Nanobody variants against an SCP2 domain-containing protein

The target is an SCP2 domain-containing protein from Myxococcota, or possibly one domain of it: MHRFPSAEWADAYRTALNNNPAYRDAGKCWTFGSVAIIVLGDPAIGLVRDAGVVLDVHGGECRAARFVEGVDSSEAAEFTFVASYTRWQEVIEGKLDPIKGLMEGKLKLGRGHLPTIIRFVEAARQLVVSASKVPTTFV

The starting nanobody, numbered sequentially and not by an antibody scheme, is: EVQLVESGGGLVQPGRSLTLSCAASGFTSSLQMMGWYRQAPGKQRELVAAIVRDEIAYADSVKGRFTISRDNAKNSIYLQMNSLRPEDTALYYCAAITTSITDYYYWGQGTQVTVSS

Co-folded model of the target and the binder:
Amino acid sequence: MHRFPSAEWADAYRTALNNNPAYRDAGKCWTFGSVAIIVLGDPAIGLVRDAGVVLDVHGGECRAARFVEGVDSSEAAEFTFVASYTRWQEVIEGKLDPIKGLMEGKLKLGRGHLPTIIRFVEAARQLVVSASKVPTTFV
Amino acid sequence: EVQLVESGGGLVQPGRSLTLSCAASGFTSSLQMMGWYRQAPGKQRELVAAIVRDEIAYADSVKGRFTISRDNAKNSIYLQMNSLRPEDTALYYCAAITTSITDYYYWGQGTQVTVSS
């Protein structure tokens, strides 16, 4: 079990992504840069500053994954997705579709371009499917 | 030629209903999204409702009152607007996003909805 978010969780997530053939297929044309999952800081859960998992995704492969504390959502990656801890838990548990969440304002695109994300909606879905396969401990 | 054509707008009293229609034609790429946005005078264009593949999204202000639907045979979407309020007064635009990376949004010309006594 890996605590979300953490470096260990990020490493397990990279492995899950690279072992997901549906992600490989859906993301095979993705050349638009890295993707960051950014958790808003929340003192109530012990997260003093915003934290992120930065994924070097390219062509249906995750080439690297990094956990970053004190992250700036305008600079962390070419595409940054920002939400509260609770919203990310809902996404990872399959209770909130990531594209629906973006359209309704439950997740924020801190950097990037929404129409590009919409073009790659199945890749976004498979990023979440892969995350749901990581043995995860939530606070 | 790619076109999105809205219809069904009009003047209605508060509490009444309207149905908007948007027909899409001329698209050669798959439509990943079709939806409704609105813009009131002096305000920014905002999402009302959208269908993205198999997911439906609504603005909080319209949940429970508005329903978006699609007719794939007619390549059309509809917006059923119930319990209309003066705050719903706006120019309503149909929007689409395709699988093409060169065109981010396609917009219709808009249809006016006015809710007033």

All structures here are computed, and every binding outcome is a prediction from the modeled interface, not a measurement.

Grafting Y104P onto the starting nanobody, our first parent sequence, loosens its predicted grip on the target. In the binder's CDR3, Y104 rests against target H113 and P115. With proline there, the nanobody cannot be placed reliably. Proline removes the aromatic ring and restricts the backbone, and either could unsettle the loop. The parent sequence stays as it is.

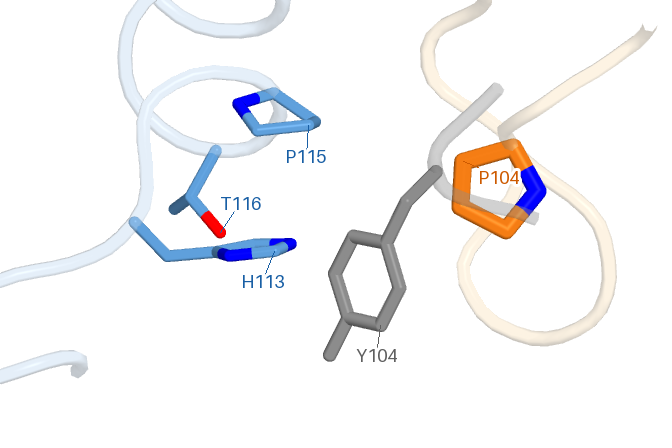
Y104P laid onto the parent's pose near target H113, P115 and T116, with the old side chain gray, the new one orange and target residues blue. Only one of the repeated predictions is pictured each time, with dashes for its possible hydrogen bonds; the description keeps to bonds found in a majority of the models.

With E55L, in CDR2, predicted binding goes up. The binder's glutamate lies against target D97, putting negative charges close together. Leucine still touches D97 and also reaches target I99, while binder V52 loses its own contact with I99. The likely benefit is that a nonpolar contact replaces a repulsion. E55L joins the parent sequence.

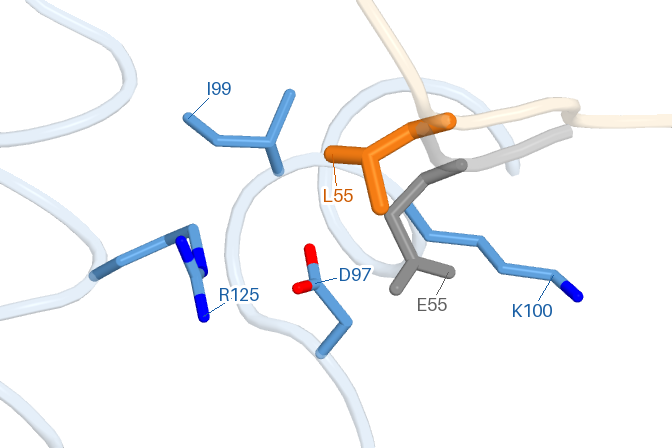
E55L with target D97, I99, K100 and R125.

Versus the parent sequence, the candidate with M33F in CDR1 and A50W in CDR2 is predicted to bind far worse. Both original residues graze target M103, and M33 also grazes target I118. The variant has no dependable placement. There may be too little room for aromatic rings here, though the effects of the two mutations cannot be separated. Neither is kept.

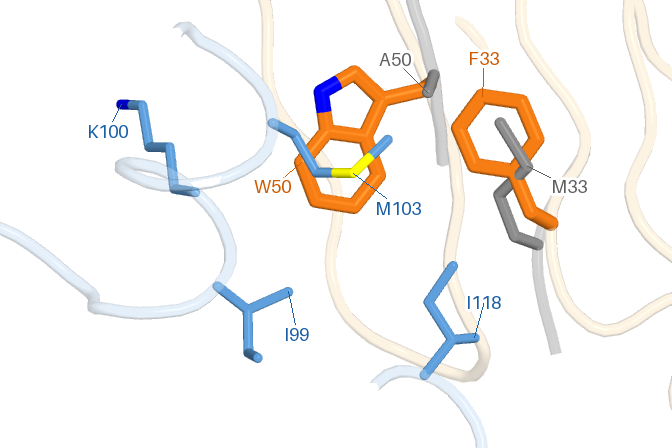
M33F and A50W with target I99, K100, M103 and I118.

Adding I56T and A57V to CDR2 of the parent sequence loosens its modeled grip. Binder I56 lightly touches target K100 and E104, whereas threonine makes no lasting contact. At position 57, alanine's contact with target E104 gives way to valine's with K100, and binder V52 picks up target M103. This stretch of CDR2 may sit less well as a result, but either mutation could be responsible. Both are dropped.

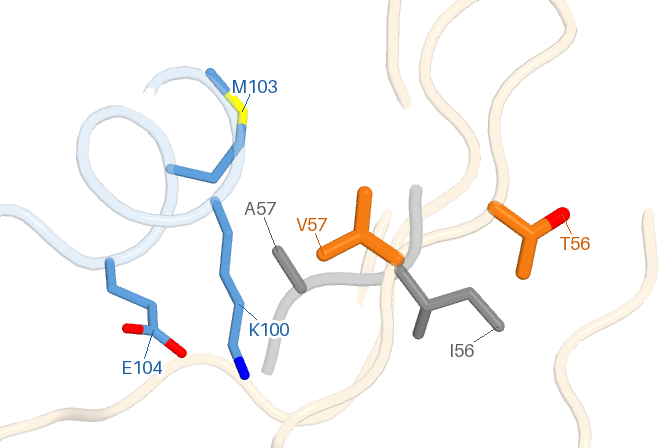
I56T and A57V with target K100, M103 and E104.

When the mutation is I56R, predicted binding rises. Arginine, like the isoleucine before it, only brushes target K100 and E104, so the local contacts do not explain the gain. The differences lie elsewhere: binder V52 regains target I99, binder D103 meets target T116 and hydrogen bonds to it, and binder Y104 leaves target H113 and P115. The benefit may therefore be indirect. I56R is carried forward with E55L.

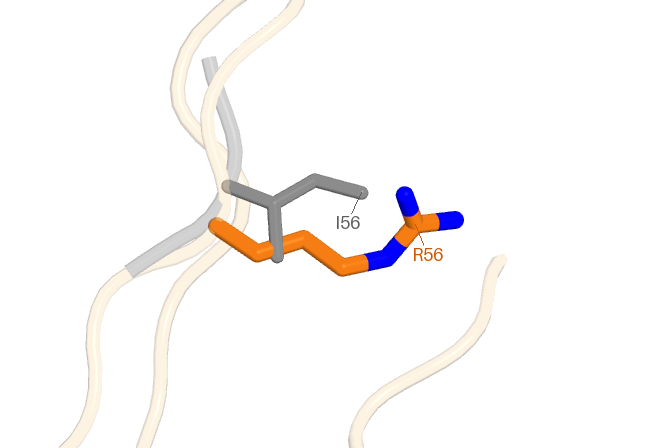
I56R in the binder's CDR2.

Compared with this parent sequence, Y58N in CDR2 together with D103Y in CDR3 is expected to bind far worse. Binder Y58 makes a backbone hydrogen bond to target E104. Binder D103 lies against target P115 and T116, hydrogen bonds to T116 and forms a salt bridge with target R119. No trustworthy arrangement emerges for the variant. Tyrosine cannot form that salt bridge, but this pair alone does not show how the cost is shared. Both are set aside.

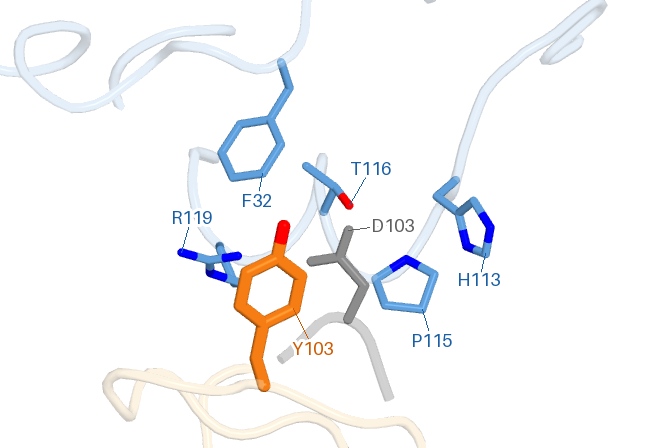
D103Y laid onto the parent's pose, with target F32, H113, P115, T116 and R119.

Putting D54Y into CDR2 greatly loosens the predicted grip. The binder's aspartate forms a salt bridge with target R125. Tyrosine merely skims target V121, and the nanobody takes up a different pose. This suggests that the charge pair helps position CDR2, a job that a large neutral ring cannot take over. D54 stays.

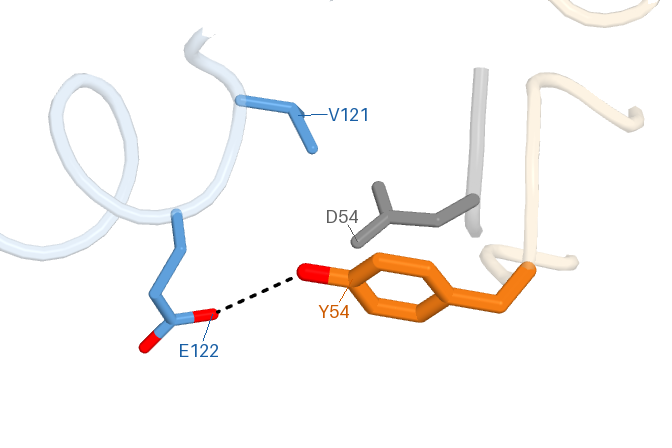
D54Y with target V121 and E122, the old binder laid onto the new pose.

With V52K, also in CDR2, computed binding falls sharply. The binder's valine nestles against target I99 and I118, and the lysine variant finds no convincing fit. Burying a charge among hydrocarbon side chains is costly because nothing replaces the water it gives up. That, along with lysine's length, is the probable cause. V52 is retained.

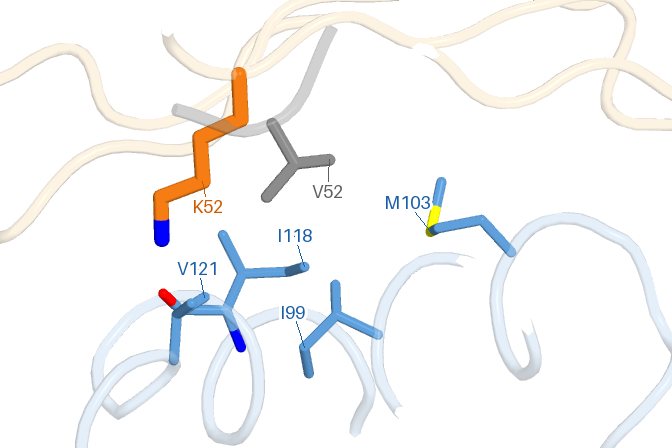
V52K laid onto the parent's pose, with target I99, M103, I118 and V121.

Against the parent sequence, Y58T is predicted to bind worse. The backbone hydrogen bond to target E104 survives, as a main-chain bond often can when the side chain changes, but binder V52 loses touch with target I99. The tyrosine may help support the shape of CDR2, which would also fit the earlier candidate containing Y58N. The parent keeps Y58.

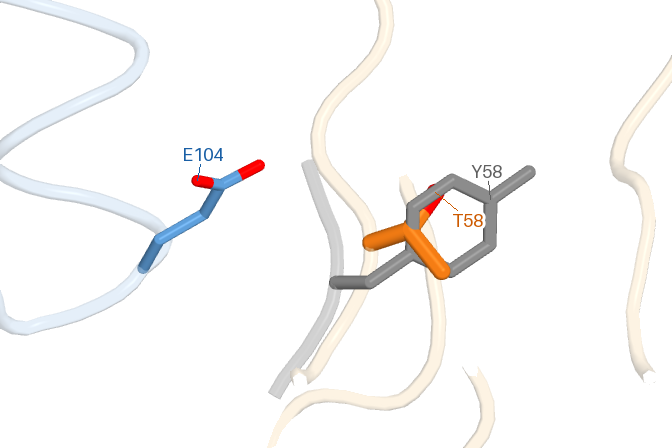
Y58T with target E104.

Grafting D103Y alone onto the parent sequence weakens its modeled hold. Tyrosine spreads over target F32, P115, T116 and R119 and makes a backbone hydrogen bond to target H113. However, aspartate's hydrogen bond to T116 and salt bridge with R119 are gone, and the broader contact apparently does not repay them. The mutation is rejected. The drop is smaller than with Y58N included, suggesting that Y58N adds a cost of its own.

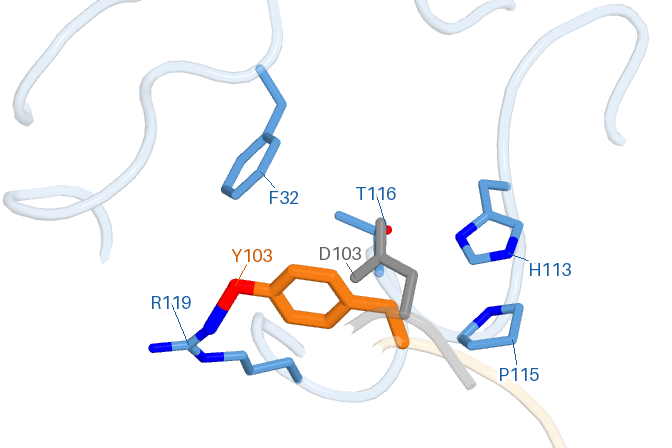
D103Y with target F32, H113, P115, T116 and R119.

With S100T, in CDR3, predicted binding stays about where it is. The binder's serine makes a backbone hydrogen bond to target R119, while threonine only grazes that residue, and binder D103 loses its salt bridge to it. These losses do not account for an even result, a reminder that one modeled contact need not decide the outcome. The parent keeps S100.

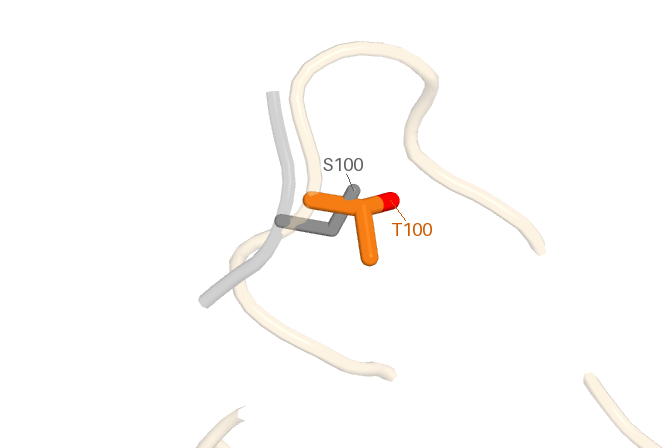
S100T in the binder's CDR3.

Versus the parent sequence, A50I in CDR2 with I101W in CDR3 is predicted to bind far worse. Binder A50 just reaches target M103, and binder I101 makes a backbone hydrogen bond to target R119. The variant cannot be positioned with confidence. Both candidates that enlarge A50 so far fare badly, hinting at limited space, but each carries another mutation that could be responsible. The pair is discarded.

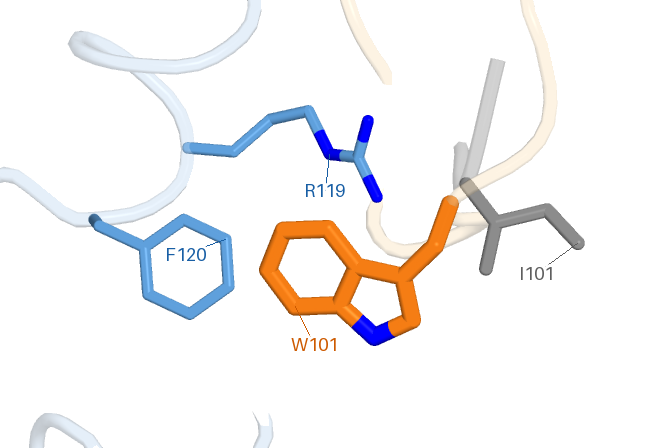
I101W with target R119 and F120.

Introducing R53M in CDR2 and I101D in CDR3 improves the predicted grip. Binder R53 leans on target V121 but brings its positive charge near target R125. Methionine keeps the contact without the charge. At binder position 101, aspartate preserves the backbone hydrogen bond to target R119, and binder R56 gains a backbone hydrogen bond to target K100. Relief of repulsion and a negative charge near R119 are both plausible contributions, and neither is isolated. Both mutations enter the parent sequence.

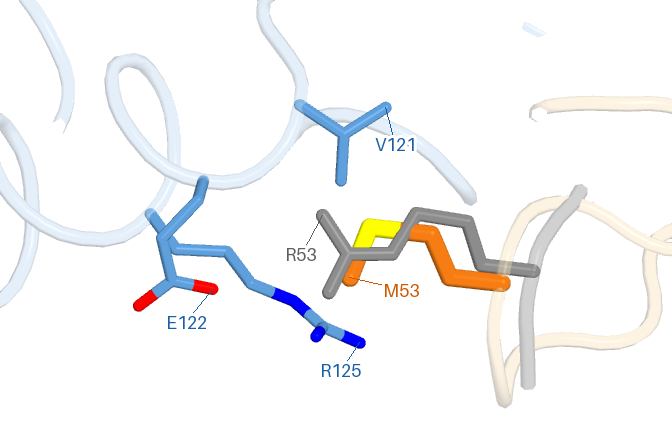
R53M with target V121, E122 and R125.

With D103T, expected binding goes down. In the current parent, binder D103 touches target T116, makes a backbone hydrogen bond to target H113 and pairs its charge with target R119. Threonine has no stable contact. Binder Y104 moves against target P115 and R119, but binder Q32 loses its packing with target I118, L55 its contact with target I99, and D101 its bond to R119. Aspartate thus seems to help seat more than its own loop, and it stays.

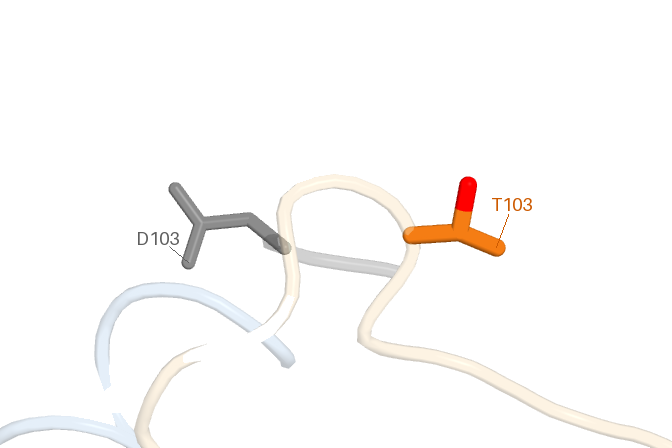
D103T, with the old binder laid onto the new pose.

Relative to the parent sequence, A57V alone is predicted to bind about equally well. Valine trades alanine's contacts with target M103 and E104 for target K100, and the pose shifts. Binder Q32 moves its hydrogen bond from the backbone of target I118 to that of P115, which it also rests against, and binder Y37 bonds to the backbone of target M103. Meanwhile binder M53 leaves target V121, and binder D54 loses its salt bridge. Gains and losses appear to cancel, and A57 is kept. This casts suspicion on I56T in the earlier pair, although the parent has since changed.

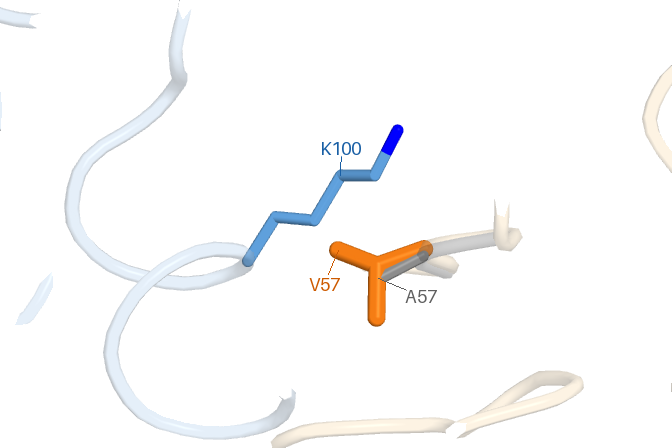
A57V with target K100, the old binder laid onto the new pose.

Grafting A57R and D101R onto the parent sequence greatly weakens its computed grip. Binder A57 fits against target M103 and E104, and binder D101 bonds through its backbone to target R119. The variant settles into no reliable pose. Arginine could be too bulky at position 57 or repelled by R119 at position 101, and the result cannot distinguish these. Neither is carried forward.

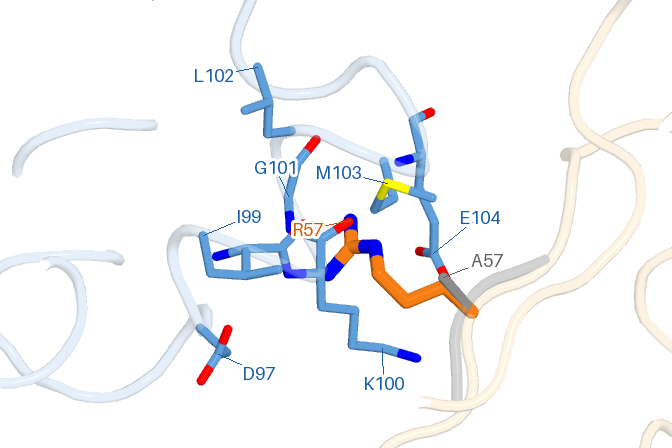
A57R laid onto the parent's pose, with target residues including K100, M103 and E104.

With T98V, in CDR3, predicted binding declines. Both threonine and valine make only glancing contact with target R119, so the contacts offer no explanation. Valine has a similar shape but lacks the hydroxyl group, which might matter to the loop's own structure. T98 remains.

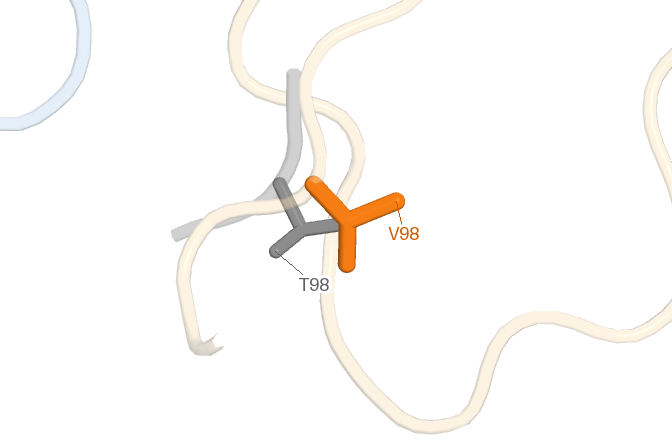
T98V in the binder's CDR3.

The best design overall carries R53M, E55L, I56R and I101D. It is predicted to bind far better than the start, with moderate confidence in its modeled interface.

Its sequence is: EVQLVESGGGLVQPGRSLTLSCAASGFTSSLQMMGWYRQAPGKQRELVAAIVMDLRAYADSVKGRFTISRDNAKNSIYLQMNSLRPEDTALYYCAAITTSDTDYYYWGQGTQVTVSS

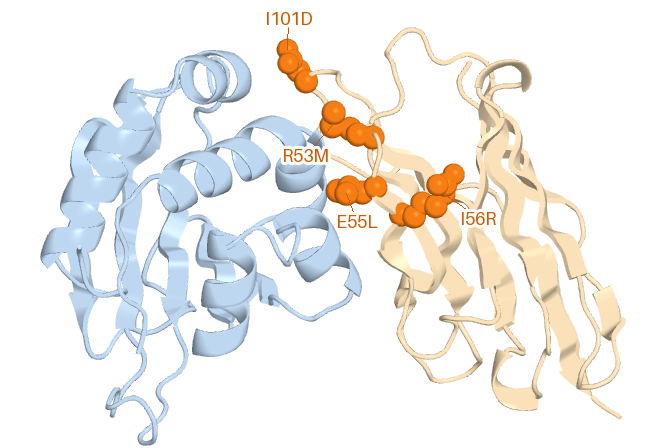
The whole final complex, with the target pale blue, the binder pale orange and the side chains that differ from the start as orange spheres.

The predictions favor a binder that covers the target's exposed nonpolar side chains with nonpolar residues of modest size. Binder V52 meets target I99 and I118, M53 meets target V121, L55 reaches target I99, and L47 and A57 lie against target M103. Binder I97 and Y105 cover target P115, while Q32 hydrogen bonds to the target backbone at I118 and R119. Of these, Q32, L47, I97 and Y105 are never varied, so their preferences are untested.

Around that surface, the predictions favor acidic residues facing the target's arginines: binder D54 with target R125, and binder D103 with target R119. Framework K63 pairs with target E104. Backbone hydrogen bonds join binder R56 to target K100, binder Y58 to target E104, and binder S100 and D101 to target R119. Side chains can still matter at such positions, since arginine is preferred at 56 and tyrosine at 58.

The changes to avoid, by these predictions, are a charge at binder position 52, like charges beside target D97 and probably R125, replacement of binder D54 or D103, proline at 104 and valine at 98. Large side chains at binder positions 33, 50, 57 and 101 also look unfavorable, though that evidence comes only from paired mutations.